# Reading a minibinder's interface with a Knr4/Smi1-like protein

The binder covers a surface of exposed aromatic rings, acidic side chains and glycine-containing loops on a Knr4/Smi1-like domain-containing protein from Bacteroidota. It is a 73-residue minibinder that lays its third helix across this surface, with its second helix reaching one edge.

Target sequence: MEIIVECDKRLEELYKFSDSILYLGEPILDSRLENLESQIGFKLPEDFKYILKKHNKFSLAGTEVYGLSENYGGSSLDFVYNFEHFEAEQEMPKPFFPFSPDGQGNHYCLDLSKIKDGLCPVVFWQWDIEYEDLADVEECNTNFLDWIGEVMIEWTLEVYDYDGSEK

Starting binder: RRRELLDGFRDLLEERREEIEDADNPKELFGELSREFFERNDFRDYTRQEINDLRTEMYQQFKKMLKEVREER

Predicted structure:
Amino acid sequence: MEIIVECDKRLEELYKFSDSILYLGEPILDSRLENLESQIGFKLPEDFKYILKKHNKFSLAGTEVYGLSENYGGSSLDFVYNFEHFEAEQEMPKPFFPFSPDGQGNHYCLDLSKIKDGLCPVVFWQWDIEYEDLADVEECNTNFLDWIGEVMIEWTLEVYDYDGSEK
Amino acid sequence: RRRELLDGFRDLLEERREEIEDADNPKELFGELSREFFERNDFRDYTRQEINDLRTEMYQQFKKMLKEVREER
């Protein structure tokens, strides 16, 4: 309940942006996310599930959150998870759930091993760093909503106004 | 079509397989290959999301090639 209120507040902030730079996908059924959880063997945090369920894939300027669809091919959440954990040269730890690319092959991930009260932190996985200790992986945000507020919204506002014009 | 574009990028990677195998900085090399690929094609009808998704899959192809060449040693 409190998480849902905070999600709706963050969505209202996101909705202020012009359609010229804001993309919002269509809703998906709860069963799609339940199937994904079964495939990966982890529960997803409540803030992520609530928002993705309302907007299956969304982006602001160059920052994208993957969606879940047979039509998204290699950019679908389930495909990306499988690729980064089983096919990439450096495989992610299984609890890392990649949800947003940085454009250089790296990913922002949910650390599903640290779910607490329906939330978990966001980490930044760099595909070309040989980590000696997984504690060395950068922890960026305390949860997905904080990531949306900082990395998606605040960073976009450094370059664009709400109307989509470049500063 | 995205499928045809991705086939084209895979062909580029195969042409440059030795360069990829020998790369000191694979991330920088991907940047060069990606830039070359985008310069050769017309993307004016593509949305930002479509370009991002294409780049994601291009990186998947690149990472897979890199794994293959390193395992062949």

The structures and binding effects described here may be plausible, but all are computed and none is measured.

## The third helix, from target Gly74 to Trp127

Trial 1 changes binder lysine 63 to tyrosine. The lysine lies against target Phe83, Gly105 and Trp127, forms a salt bridge with Glu84 and hydrogen-bonds to the Gly105 backbone. Given this substitution, the model expects greatly diminished binding. The ring keeps Phe83 and Trp127 and reaches target Ala88, Glu89 and the Gln90 backbone, but these gains apparently cannot replace the lysine's salt bridge and hydrogen bond.

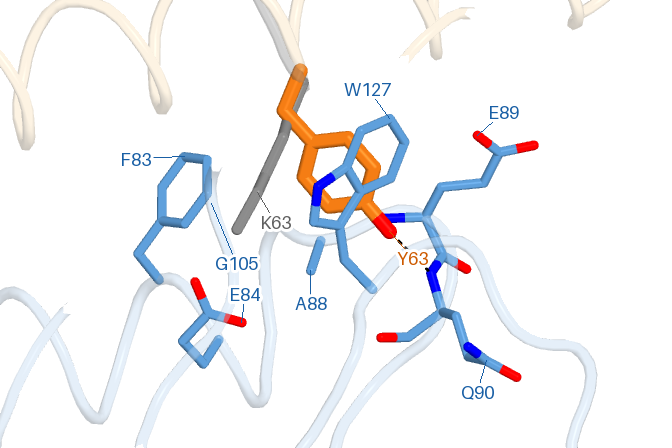
Lysine 63 to tyrosine near target Phe83, Glu84 and Trp127, with the old side chain gray, the new one orange and target residues blue. Throughout, dashed lines are the polar contacts of just the one model drawn; the text counts only contacts that most of the models share.

Trial 2 changes binder glutamate 57, which rests on target Gly74, to arginine, and lysine 63 to proline. Predicted affinity falls sharply, and the binder has no reliable placement. Proline removes the lysine's amine and probably disturbs the helix, though the two substitutions cannot be separated.

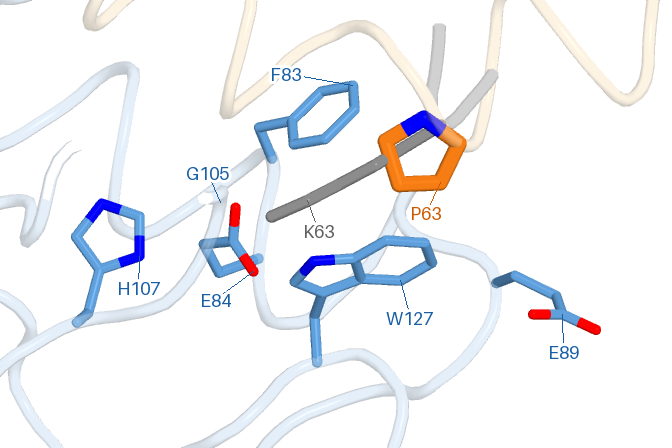
Lysine 63 to proline, overlaid on the earlier pose, near target Glu84 and Gly105.

Trial 3 changes binder tyrosine 59 to arginine. The tyrosine contacts target Gln104, Gly105 and Trp127 and hydrogen-bonds to the Gln104 backbone. This is predicted to be a far poorer binder. Its position is uncertain, but a long, charged side chain may fit badly against this loop.

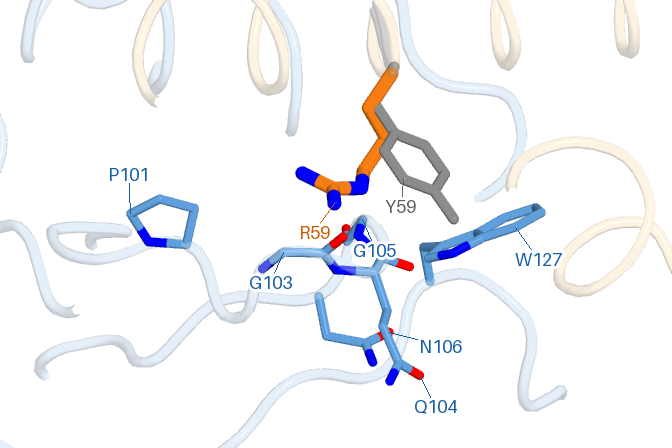
Tyrosine 59 to arginine, overlaid on the earlier pose, near target Gln104 and Trp127.

Trial 4 changes binder glutamate 57, beside target Gly74, to asparagine. The model expects essentially unaltered binding. Asparagine only grazes Gly74 and Ser75, suggesting that the glutamate's contact contributes little.

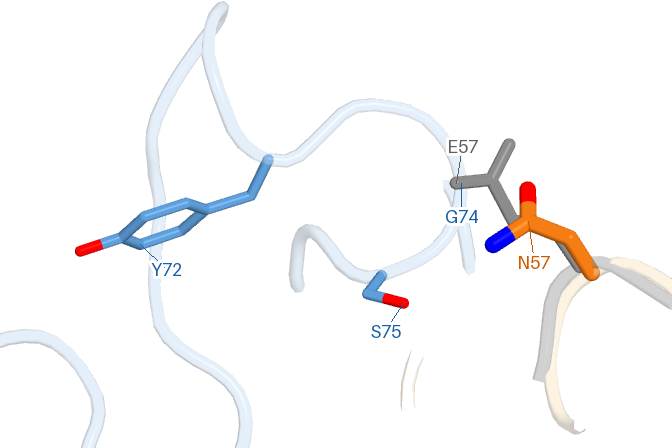
Glutamate 57 to asparagine beside target Gly74 and Ser75.

Trial 5 changes binder glutamine 60 to tyrosine. The glutamine hydrogen-bonds to the target's Gly74 backbone and leans on Phe79 and Phe83. Computed affinity is greatly reduced, and no dependable bound arrangement emerges. Despite the aromatic neighbours, the site probably suits a slim amide better than a ring.

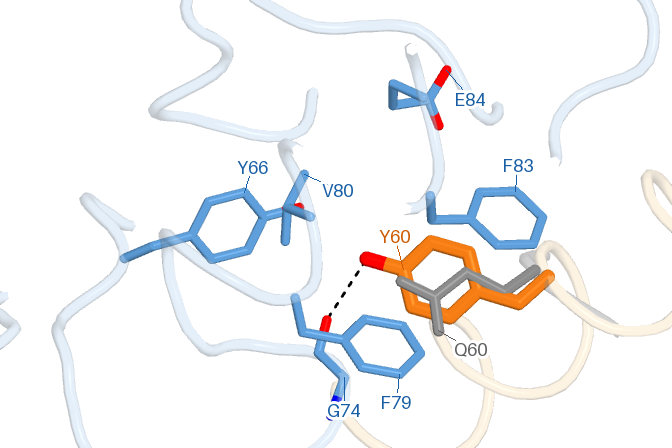
Glutamine 60 to tyrosine near target Gly74, Phe79 and Phe83.

Trial 6 changes binder threonine 56, which touches target Tyr66, to tyrosine, and tyrosine 59, on the target's Gln104 loop, to glycine. The prediction is for a much poorer binder. The new Tyr56 adds contacts with target Gly74, Ser75, Val80 and His107, while Gly59 makes no lasting contact and binder Gln60 loses target Phe79. Crowding at 56 or a helix loosened by glycine could be responsible.

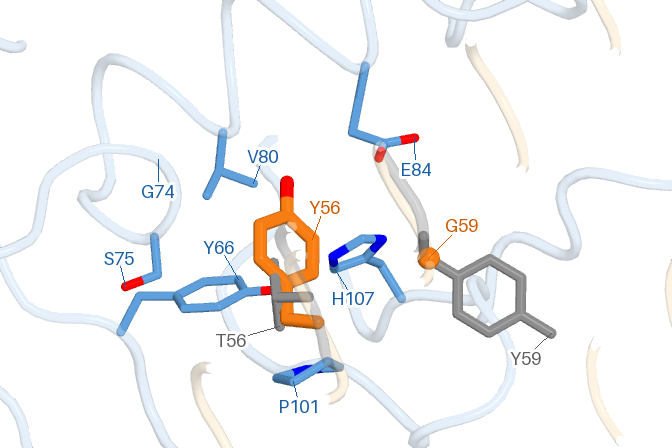
Threonine 56 to tyrosine and tyrosine 59 to glycine, with target Tyr66, Val80 and His107.

## The acidic rim at target Glu87 and Glu89

Trial 7, still on the starting design, changes binder lysine 67 to methionine. The lysine hydrogen-bonds to the target's Glu87 backbone and lies along Glu89. The model expects much weaker binding and cannot settle on a placement. Methionine offers similar length without the charge or hydrogen-bond donor, so the amine is probably what matters.

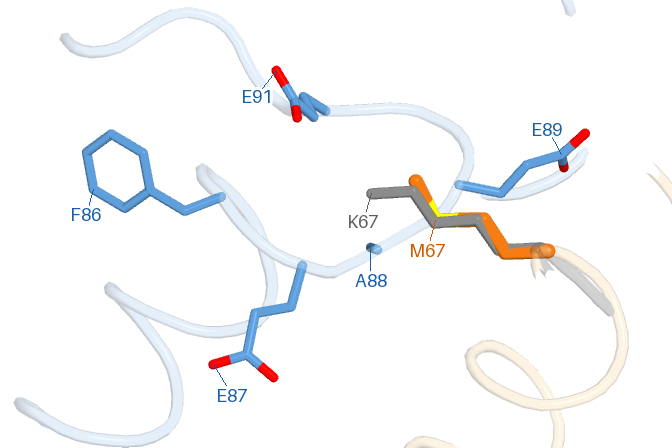
Lysine 67 to methionine, overlaid on the earlier pose, near target Glu87 and Glu89.

Trial 8 changes binder lysine 64, which only brushes target Phe83 and Glu87, to arginine. Predicted affinity improves, and this becomes the best design so far. Arg64 lies against Phe83 and forms a salt bridge with Glu87, probably because its longer reach and flat guanidinium group can serve ring and acid together.

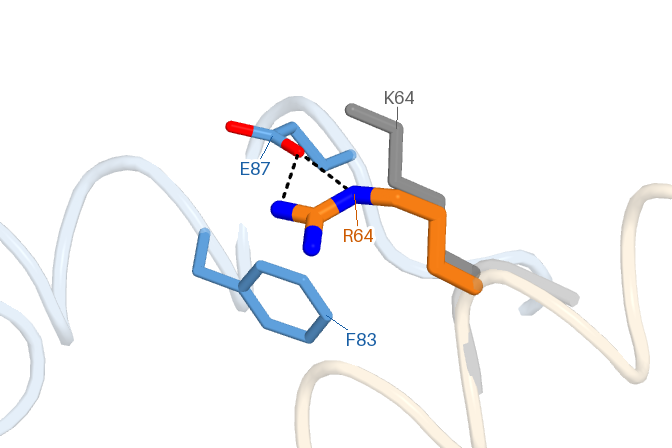
Lysine 64 to arginine with target Phe83 and Glu87.

## The target loops around Gln104 and Asp128

Trial 9 carries Arg64 forward and changes binder lysine 27, on the second helix, to glutamate. In this design the lysine touches target Gln104 and Trp127 and forms a salt bridge with Asp128. The variant is predicted to be a poorer binder. Glu27 only skims target Gln104, Asn106 and Trp127, and the lost charge pair is a plausible cause.

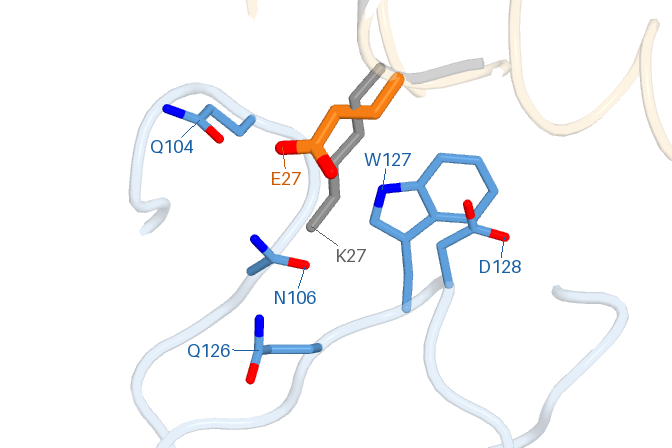
Lysine 27 to glutamate near target Gln104, Trp127 and Asp128.

Trial 10 changes the same lysine 27 to phenylalanine, and binder asparagine 52, in faint contact with target Ala61, Gly62 and Glu64, to leucine. Given both, the model expects greatly diminished binding. There is no trustworthy pose to inspect, but either hydrophobic group may be ill suited to its polar surroundings.

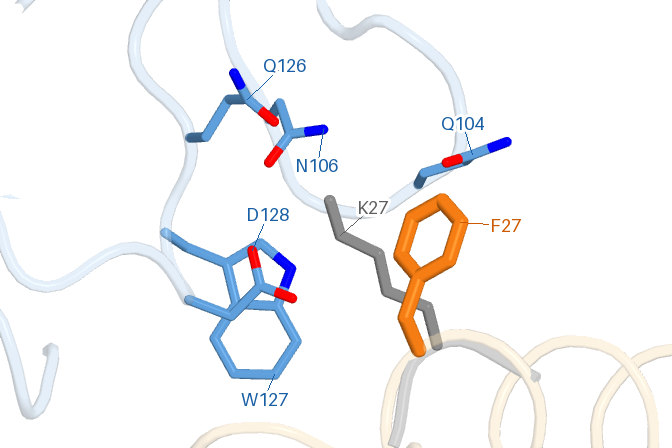
Lysine 27 to phenylalanine, overlaid on the earlier pose, near target Trp127 and Asp128.

Trial 11 changes binder lysine 27 to glutamate and tyrosine 59 to serine. Both old residues touch target Gln104 and Trp127. Computed affinity improves, and the pair joins Arg64 in the best design so far.

Glu27 now hydrogen-bonds to target Asn106, makes a backbone hydrogen bond with Asp128 and nestles against Gln104 and Trp127, despite the like charge of nearby Asp102. Ser59 hardly reaches target Gly105, but binder Pro26 meets target Asp128, binder Phe30 meets target Gln104, and binder Asn52 hydrogen-bonds to target Glu64.

Since Glu27 alone is unfavorable, its effect depends on position 59. Removing the ring may let the second helix settle against the loops. Serine is not tried alone, and the Tyr56 and Gly59 pair warns that making room need not be enough.

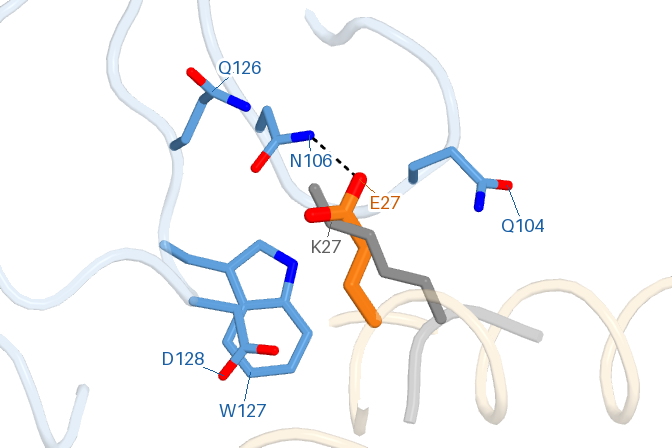
Lysine 27 to glutamate with target Gln104, Asn106 and Asp128.

Trial 12 changes binder arginine 55, just within reach of target Gly103, to tyrosine. The variant is predicted to be on par with the best design so far. Tyrosine is equally marginal against Gly103, so probably neither side chain contributes much.

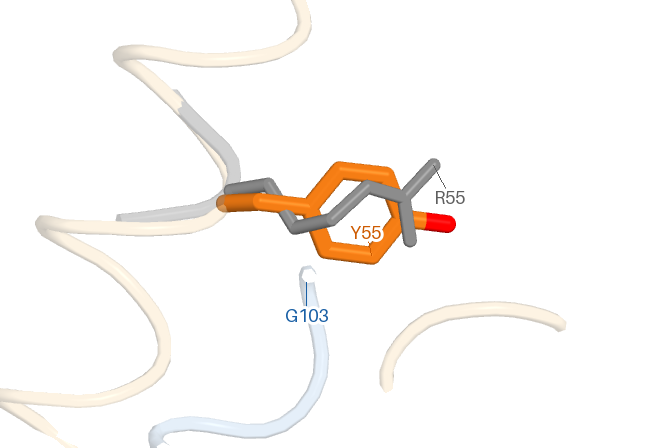
Arginine 55 to tyrosine beside target Gly103.

## The middle and ends of the third helix

Trial 13 changes binder glutamine 60 to histidine and lysine 63 to tyrosine. These flank target Phe83, the glutamine bonding to Gly74 and the lysine to Glu84 and Gly105. The model expects far weaker binding. The binder adopts a different pose, with His60 against target Tyr160 and Tyr63 lacking a stable partner. This fits the idea that the original polar contacts hold the helix in register.

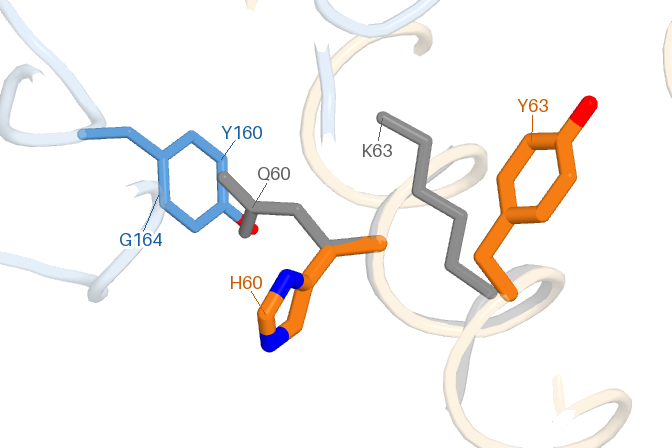
Glutamine 60 to histidine and lysine 63 to tyrosine, with the old binder overlaid on the new pose, near target Tyr160 and Gly164.

Trial 14 changes binder arginine 48, which rests against target Ala61, to serine. Predicted affinity is about unchanged. Serine scarcely reaches Ala61, so this peripheral contact seems dispensable.

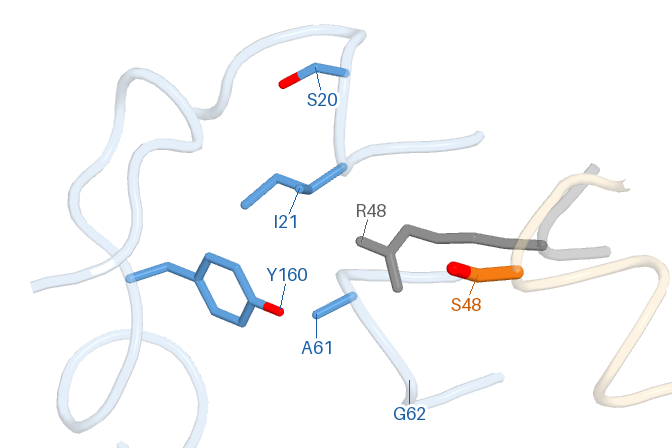
Arginine 48 to serine near target Ala61 and Gly62.

Trial 15 changes binder lysine 63, the partner of target Glu84, to glutamate, and leucine 66, which touches target Trp127, to isoleucine. This is predicted to be a far poorer binder, with no convincing placement. Repulsion from Glu84 is the obvious suspect, although a beta-branched residue in the helix may add to the cost.

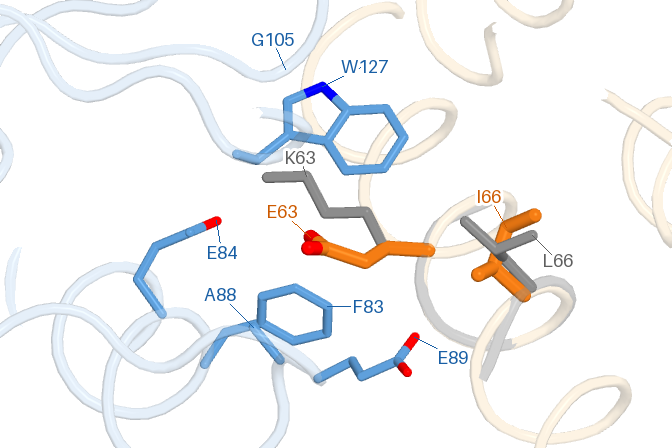
Lysine 63 to glutamate and leucine 66 to isoleucine, overlaid on the earlier pose, near target Glu84 and Trp127.

Trial 16 changes binder arginine 48, beside target Ala61, to lysine. The model expects much the same binding. Lysine keeps that contact, while hydrogen bonds from binder Asn52 to target Glu64 and from binder Asp53 to target Ser75 disappear at little apparent cost.

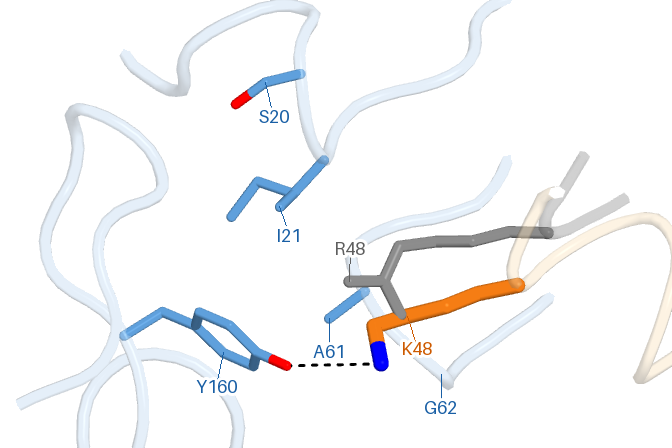
Arginine 48 to lysine near target Ile21 and Ala61.

Trial 17 changes binder arginine 70, which forms a salt bridge with target Glu89, to lysine. Computed affinity stays about level. Lysine keeps the bridge and lies along Glu89, suggesting that either positive side chain will do.

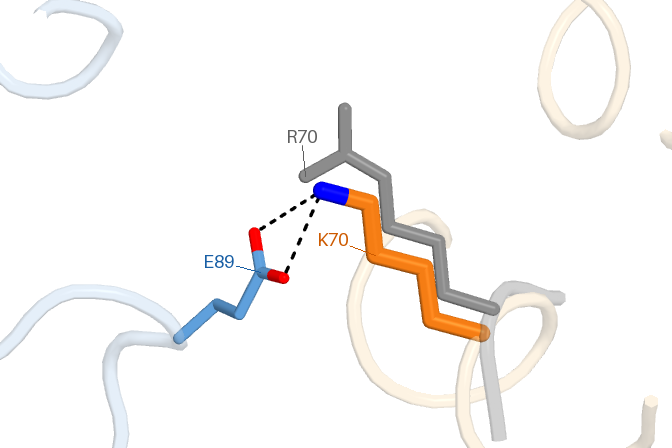
Arginine 70 to lysine with target Glu89.

Trial 18 changes binder glutamate 57, still on target Gly74, to alanine. The prediction is for a comparable binder. Alanine has no persistent contact, binder Asp53 lets go of target Ser75, and binder Thr56 loses its hydrogen bond to target Tyr66. As with asparagine, little seems to depend on the glutamate.

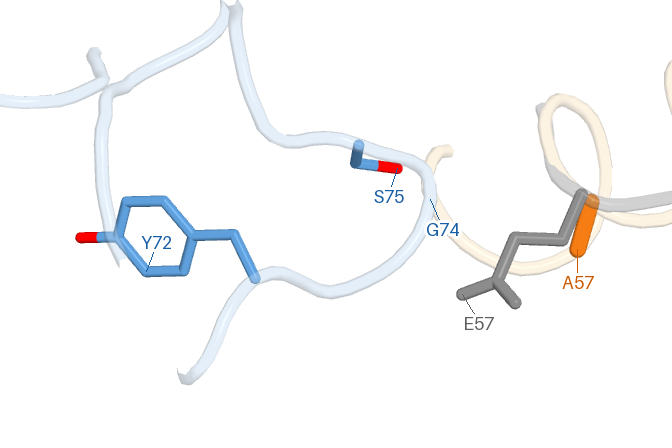
Glutamate 57 to alanine near target Tyr72, Gly74 and Ser75.

Trial 19 changes binder glutamine 49 to serine. The glutamine touches target Tyr23 and Lys57 and hydrogen-bonds to the target's Ser59. The model expects roughly unaltered binding. Serine instead hydrogen-bonds to target Lys57 and Glu64, perhaps an even exchange.

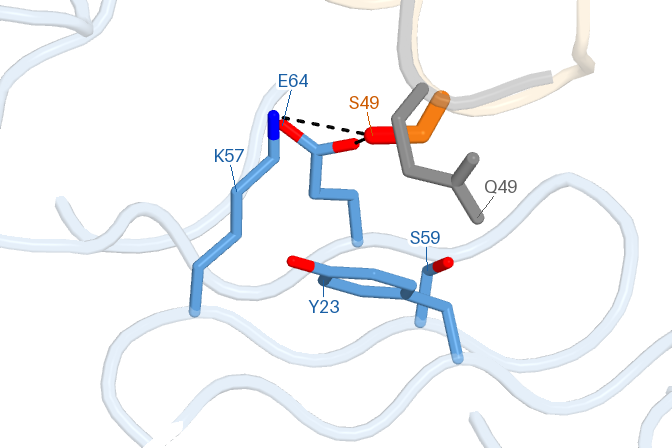
Glutamine 49 to serine among target Tyr23, Lys57, Ser59 and Glu64.

## The interface as a whole

The best design overall comes from trial 11 and is predicted to bind better than the start, with a confidently modelled interface. It carries lysine 27 to glutamate, tyrosine 59 to serine and lysine 64 to arginine.

Final binder: RRRELLDGFRDLLEERREEIEDADNPEELFGELSREFFERNDFRDYTRQEINDLRTEMSQQFKRMLKEVREER

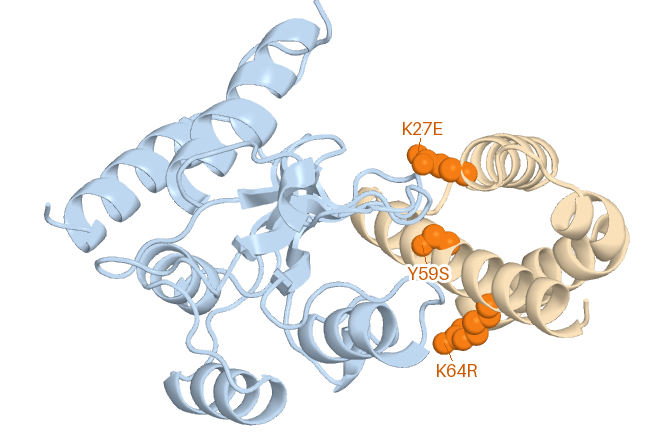
The final complex, with the target pale blue, the binder pale orange and side chains that differ from the start as orange spheres.

The predictions favor a helix that presents positive side chains to the target's acidic rim: Lys63 to target Glu84 and the Gly105 backbone, Arg64 to target Phe83 and Glu87, Lys67 to the target's Glu87 backbone, and arginine or lysine at 70 to target Glu89. At binder position 60 they favor glutamine, whose amide reaches the target's Gly74 backbone. Against the loops around target Gln104 and Trp127, they prefer binder Glu27 together with the small Ser59.

Binder positions 48, 49, 55 and 57 tolerate the single substitutions tried, without predicted gain. The predictions argue against rings at 60 or 63, losing the positive charge at 63 or 67, arginine at 59, and Glu27 while Tyr59 remains. Although this surface displays several aromatic rings, no added ring improves modelled binding, and the favored designs rely on well-placed charges and hydrogen bonds.